# Side-chain swaps in a minibinder against a DUF2795 protein

The target was a DUF2795 domain-containing protein from Ktedonobacterales, possibly a single domain of it. Its site was a largely hydrophobic, helical surface bordered by loops and both chain ends.

Target sequence: MNINPQQIDQVLNSLPYPIGKDNLVQQARQHGANDQIIGMLDKLPNKTFNSADDLKSSLSGLGNLGGIKF

Starting binder, 90 residues: MSKVDRALEIFEELINSPETPEEYKRLFRSLRDIVRRMRREGAESFSELKRDDKPRLTINIIIEALARAQDPSLERIFRRASEALSLLFN

Predicted starting complex, target first:
Amino acid sequence: MNINPQQIDQVLNSLPYPIGKDNLVQQARQHGANDQIIGMLDKLPNKTFNSADDLKSSLSGLGNLGGIKF
Amino acid sequence: MSKVDRALEIFEELINSPETPEEYKRLFRSLRDIVRRMRREGAESFSELKRDDKPRLTINIIIEALARAQDPSLERIFRRASEALSLLFN
Repeated sequence: MNINPQQIDQVLNSLPYPIGKDNLVQQARQHGANDQIIGMLDKLPNKTFNSADDLKSSLSGLGNLGGIKF
Repeated sequence: MSKVDRALEIFEELINSPETPEEYKRLFRSLRDIVRRMRREGAESFSELKRDDKPRLTINIIIEALARAQDPSLERIFRRASEALSLLFN
């Protein structure tokens, strides 16, 4: 996916912060994430994310996600 | 044909394709349903989505990115999905 940094910020800013990791994982499962994808999300810190920057930092820690650099 | 119409056409194609595993058809149906609401409501981009639909699309975008990274055998399917998603940001 060819999403530029500004579009990535726009996308992540739409989430209802604060949002907990467990809620994020639950929503991902509802939207069709399989066990491998859930396993990747489980590597996120067990915390509440207070902003898009907070979540973006944690997603960057997972590495290169399908060509999207968080 | 509008960009929203084109995105909807792509997600319908992915849902109906025998190449798409059933577990990913649920993701594409979720995306298709959001795009249908966009068309019904006259939203032409992500920024014009109603409050509840923005978070849902965002979760689906994250899932799609992770799925594409995990399953290179489905690269064609996820490249096509990414093409549809890119239309919603122009």

Helix 3 of the starting binder made most of the contacts, helped by helix 4 and a loop. Each round altered the template, meaning the best design so far. Residues belong to the binder unless labelled as the target's. All structures and effects were computed from models of the interface, not measured.

## 1. P55R/T58F/A65L/F89L

On helix 3, P55 grazed target S14, L15 and P16, and A65 touched target I68. T58 lay against target V11, L12 and L15, hydrogen-bonding to the target's S14 and V11 backbone. F89, on helix 4, met target Q7 and V11.

The predicted effect was negative. The variant could not be placed reliably, so no contacts explained the loss.

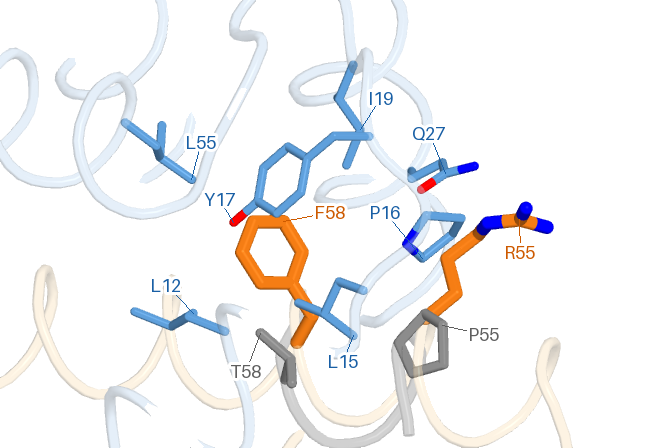
T58F and P55R, with old side chains gray, new ones orange and target residues, including L12, L15 and P16, blue. In every panel, a dashed line is a polar contact in that particular model; the discussion ignores those that don't recur across predictions.

## 2. L66K/R68Y

L66, on helix 3, nestled among target I37, M40, L41 and L65, while R68 rested on target G66.

The modelled interface deteriorated sharply, leaving no dependable binding mode. Burying a charged lysine in a hydrophobic patch was a likely cause, although the tyrosine may have contributed.

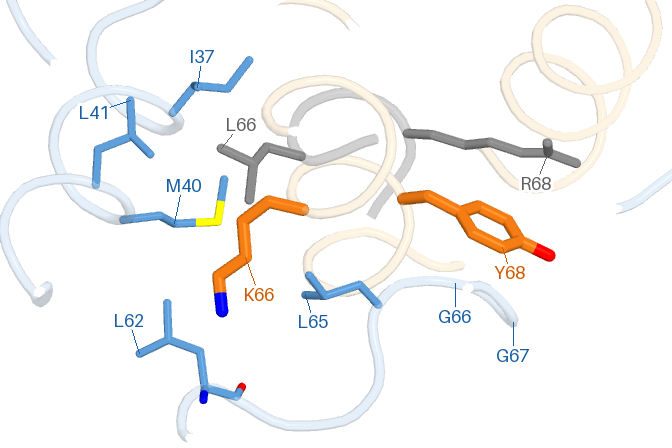
L66K and R68Y near target I37, M40, L41, L65 and G66.

## 3. E23L/L66T

E23, on helix 2, skimmed target G32 and N34, and L66 filled the patch around target M40.

The pair was computed to be unfavorable. L23 met target N34, while T66 kept target I37 and M40 but lost target L41 and L65. Threonine was probably too short and polar to replace leucine here.

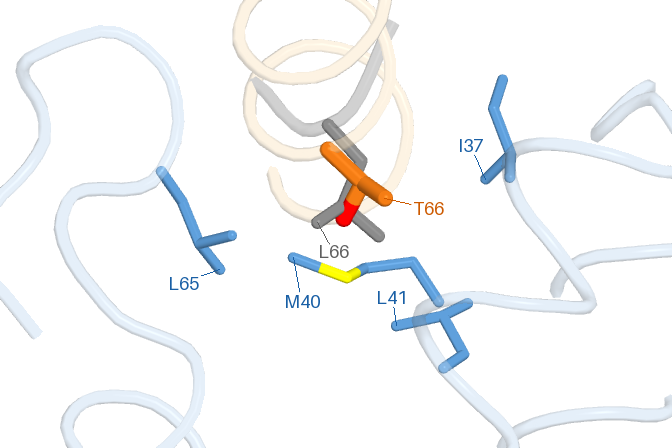
L66T beside target I37, M40, L41 and L65.

## 4. A69H/F89N

A69, late in helix 3, touched target L65, and F89 covered target Q7 and V11.

These swaps had a negative predicted effect, and the starting design remained the template. The new contacts were uncertain, though a small polar asparagine would plausibly cover target V11 poorly.

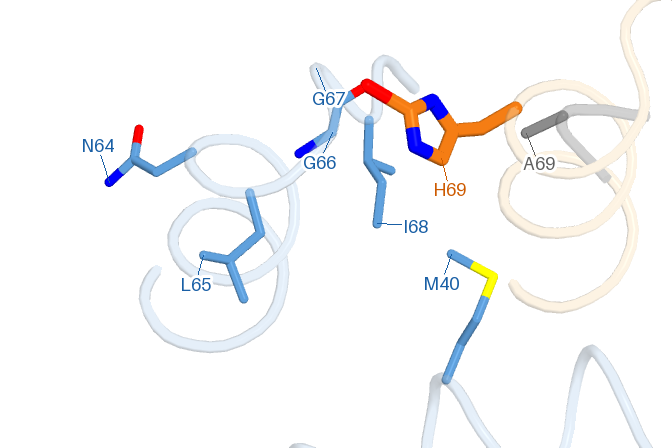
A69H with target M40, N64, L65 and G66.

## 5. I15A/P55F/F89L

I15, on helix 1, had no lasting target contact. P55 only brushed target S14, L15 and P16, while F89 sat on target Q7 and V11.

The modelled interface improved, and this became the template. F55 spread over target L15, P16, I19 and Q27. L89 kept target Q7 and V11 and, along with L85, reached target I3; A15 stayed uninvolved. The added nonpolar coverage probably outweighed packing lost by I59 and N60, though no swap was tested alone.

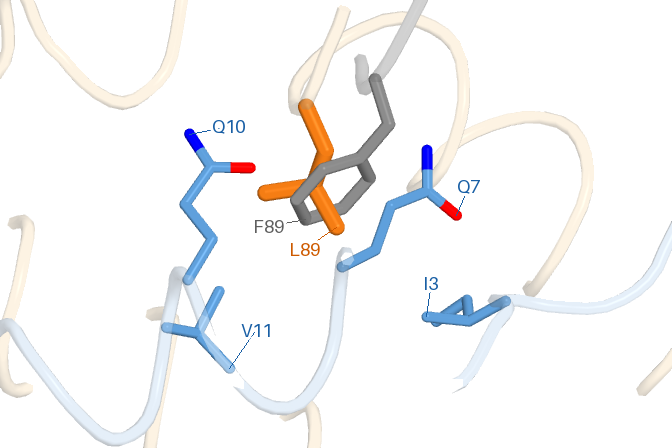
F89L among target I3, Q7, Q10 and V11.

## 6. R56Q/T58F/I61L

Along helix 3, R56 leaned on target H31, T58 hydrogen-bonded to target V11 and S14, and I61 touched target V11.

The predicted effect was neutral, so the template stood. Q56 retained target H31, and F58 traded threonine's hydrogen bonds for packing that extended to target L55 and L59. However, L61 merely grazed target I3, and I62 lost target L12. Gains and losses may have cancelled.

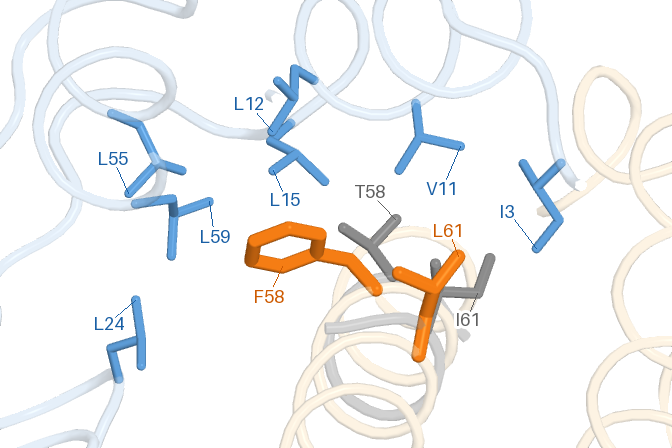
T58F and I61L with target I3, V11, L12, L15, L55 and L59.

## 7. F46A/R56M

F46, in a binder loop, lay across target Q10, V11 and S14. R56 contacted target H31.

This combination was computed to be strongly unfavorable. M56 still touched target H31, but A46 held no consistent contact. Removing the ring that covered this target helix seemed the likelier cause.

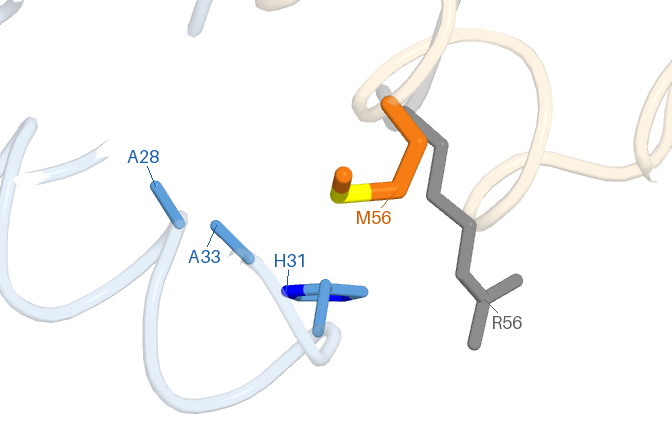
R56M near target A28, H31 and A33, with the old binder overlaid on the new pose.

## 8. E64Y/A65L

In helix 3, E64 had no regular partner on the target, while A65 touched target F70 in this template.

The predicted effect was positive, and both swaps were kept. Y64 packed against target I3, whereas binder L65 only skimmed target I68 and F70. S82 also gained a hydrogen bond to the target's I3 backbone. A better hold on the target's N-terminus may have explained the gain.

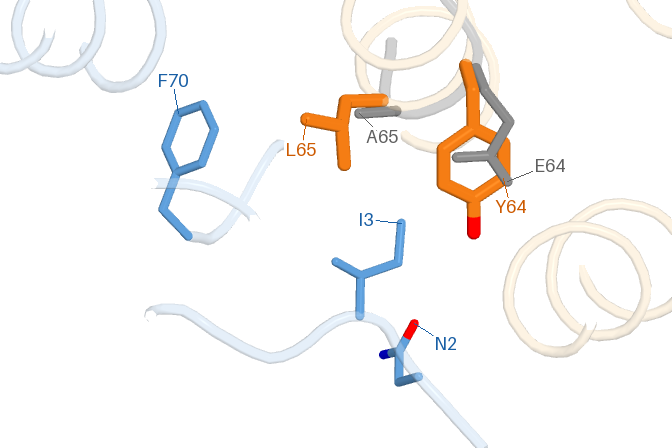
E64Y and A65L beside target N2, I3 and F70.

## 9. S82V/S86N

On helix 4, S82 hydrogen-bonded to target N2 and the backbone of target M1 and I3. S86 touched target M1.

A large deterioration of the modelled interface followed, with no trustworthy placement of the binder. Valine branches close to the backbone and suits helices poorly, so crowding or distortion was plausible, but the asparagine could not be excluded.

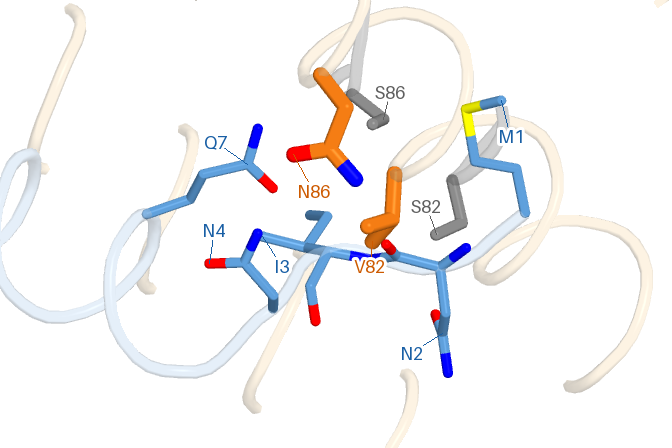
S82V and S86N near target M1, N2, I3 and Q7, with the variant overlaid on the earlier pose.

## 10. R56Y/I62A/L89I

R56 rested on target H31, I62 on target L12, and L89 on target Q7 and V11.

The predicted effect was strongly negative, and the complex was too uncertain to yield contacts. Alanine may have left a cavity midway along helix 3, although either accompanying swap could also have disturbed the fit.

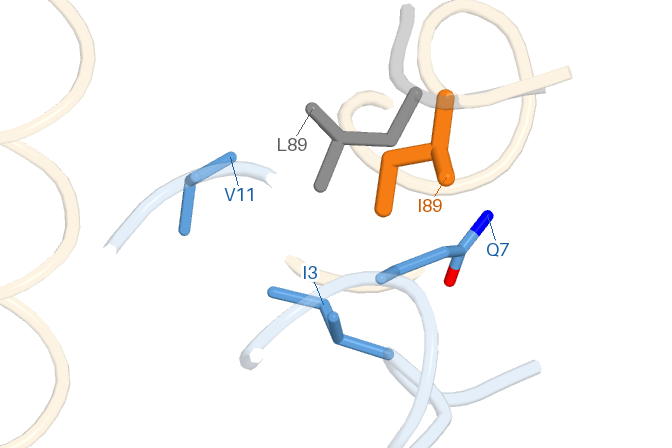
L89I near target I3, Q7 and V11, with the variant superimposed on the earlier pose.

## 11. T58F/Q70I/R79D/S82A

T58 hydrogen-bonded to target V11 and S14, and Q70 touched target Q36 and M40. On helix 4, R79 grazed target M1, while S82 hydrogen-bonded to target M1, N2 and I3.

Together the swaps were computed to be favorable and entered the template. F58 settled among target V11, L12, L15 and L55, and I70 added target I37. D79 hydrogen-bonded to the target's M1 backbone, while A82 simply packed against target N2, so serine's bonds were dispensable in this setting. Better hydrophobic matching probably helped, although T58F had brought no net gain with its round 6 partners.

Every round 1 swap except P55R had now appeared in an improved design, making that arginine the main suspect for the earlier loss.

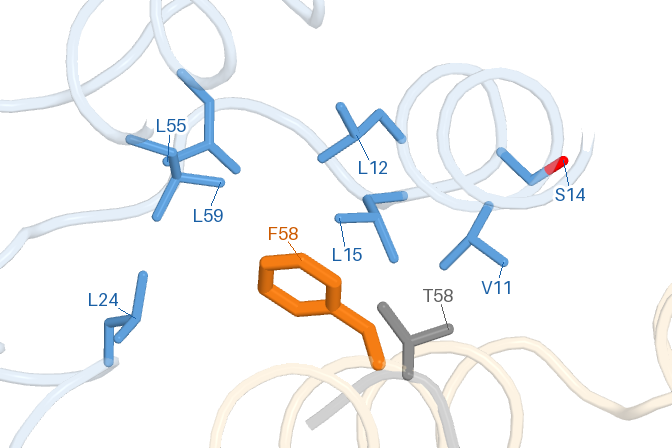
T58F among target V11, L12, L15, L55 and L59.

## 12. E23S/F58M/I63M/A82W

E23 brushed target G32 and N34, and F58 occupied the patch around target L12 and L55. I63 fitted against target A28, H31 and A33, and A82 against target N2.

The modelled interface deteriorated greatly. M58 lost target L12 and L55, while M63 added target I37, W82 shifted to target I3 and Q7, and the S23 backbone hydrogen-bonded to target N34. Shallower packing at 58 or excess bulk at 82 may have outweighed the new contacts.

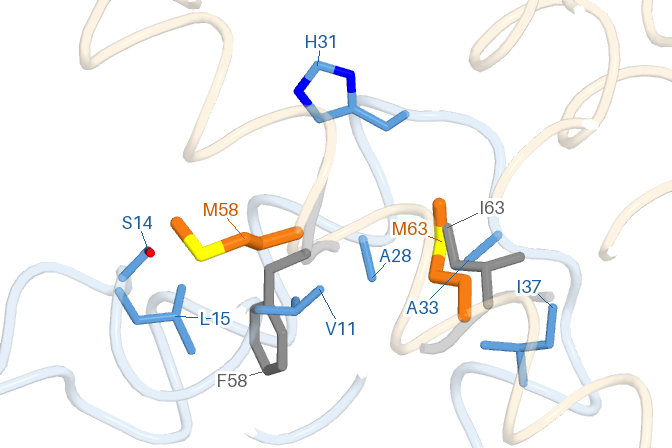
F58M and I63M with target V11, L15, A28, H31 and I37.

## 13. L27F/A69M

L27, on helix 2, made only glancing contact with target H31, as did A69 with target N64 and G66.

With these swaps the modelled interface improved, giving a new template. F27 lay on target G32, and M69 reached target G63 and L65. S30 and N60 also gained packing against target H31. Glycine leaves the backbone exposed, and the larger side chains probably covered these target loops better.

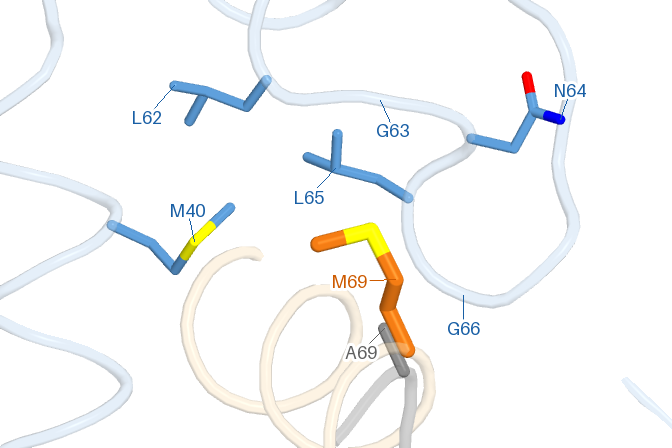
A69M beside target M40, G63, N64, L65 and G66.

## 14. S2P/D52R

Neither S2, at the binder's N-terminus, nor D52, on helix 3, consistently touched the target.

The modelled interface was essentially unchanged, and the template was retained. P2 and R52 found no partners either, which presumably explained why even a charge reversal mattered so little.

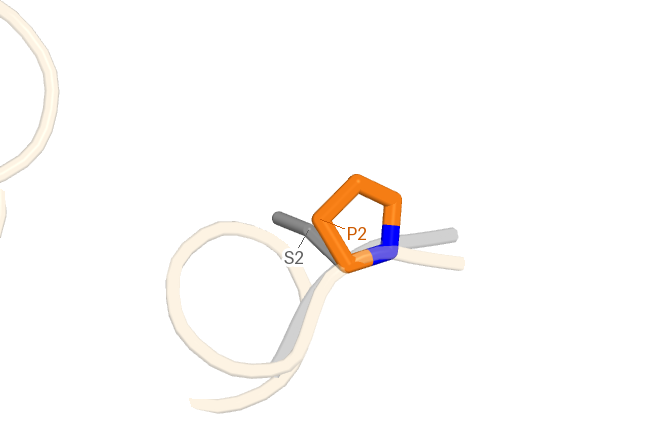
S2P, with no target residue near enough to show.

## 15. F27S/I63Y

F27 covered target G32, next to where I63 met target A28, H31 and A33.

The swaps were computed to be highly unfavorable. S27 lost contact, and Y63 touched target I37 instead of isoleucine's partners. R26 also lost its hydrogen bonds to the backbone of target R29 and Q30. Tyrosine may have been too bulky and serine too small, loosening the hold on this helix end.

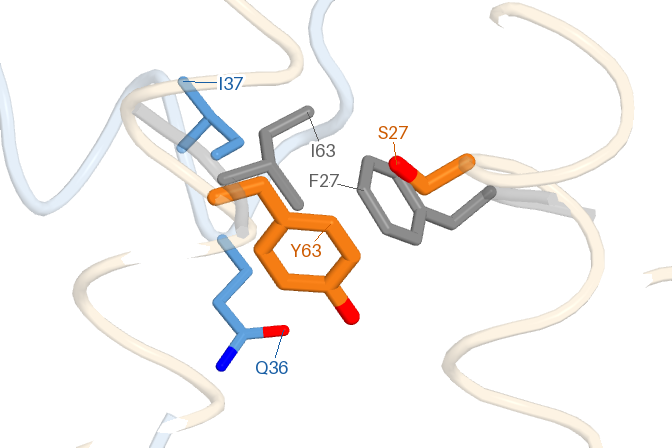
I63Y and F27S with target Q36 and I37, the old binder superimposed on the new pose.

## 16. E23S/M69A

E23 lightly touched target G32 and N34, while M69 packed against target G63 and L65.

The predicted effect was negligible, and the template stayed. S23 made the same faint contacts as glutamate, and A69 only skimmed target N64, L65 and G66. Methionine thus seemed dispensable, suggesting that L27F mattered more in round 13, though neither round isolated it.

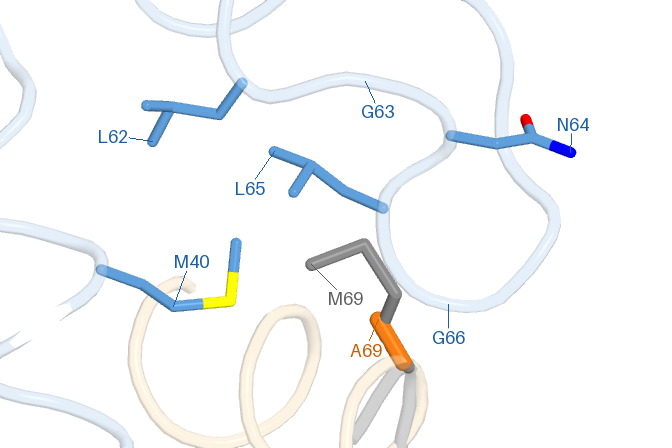
M69A near target M40, G63, N64, L65 and G66.

## The best design

The round 13 template was the best overall, with a modelled interface greatly improved over the start. It carried I15A/L27F/P55F/T58F/E64Y/A65L/A69M/Q70I/R79D/S82A/F89L.

Final sequence: MSKVDRALEIFEELANSPETPEEYKRFFRSLRDIVRRMRREGAESFSELKRDDKFRLFINIIIYLLARMIDPSLERIFDRAAEALSLLLN

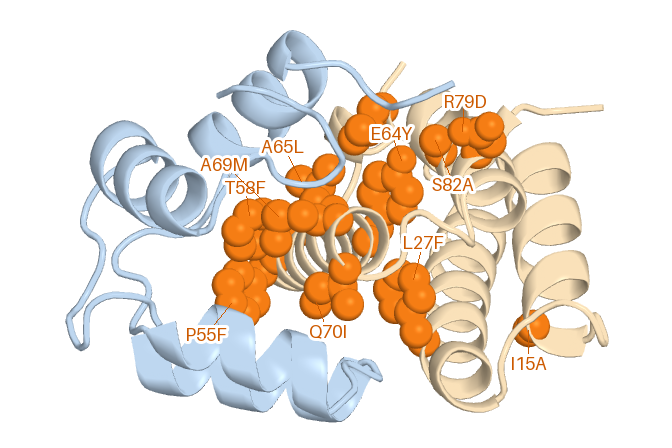
The final complex, with the target pale blue, the binder pale orange and side chains changed from the start as orange spheres.

## What the predictions favored

The predictions favored a broad hydrophobic face on helix 3. Aromatic rings suited position 55, over target P16 and I19, and position 58, among target L12, L15 and L55. Aliphatic I59, I62, I63 and L66 completed the core, with L66 spanning the patch around target M40 and L41.

At the rim, the favored design kept F46 and L89 over target V11, placed F27 on target G32, and hydrogen-bonded R26 to the adjacent target backbone. Y64, D79 and a small side chain at 82 accommodated the target's N-terminus. Positions 2, 23, 52 and 69 appeared more tolerant, although histidine at 69 belonged to an unfavorable pair.

Because swaps always came in groups, individual warnings remained inferences. The predictions argued against charged or polar residues at 55, 66 and 89, against shrinking 27, 46 or 62, against replacing isoleucine at 63 with something longer, and against branched or bulky side chains at 82.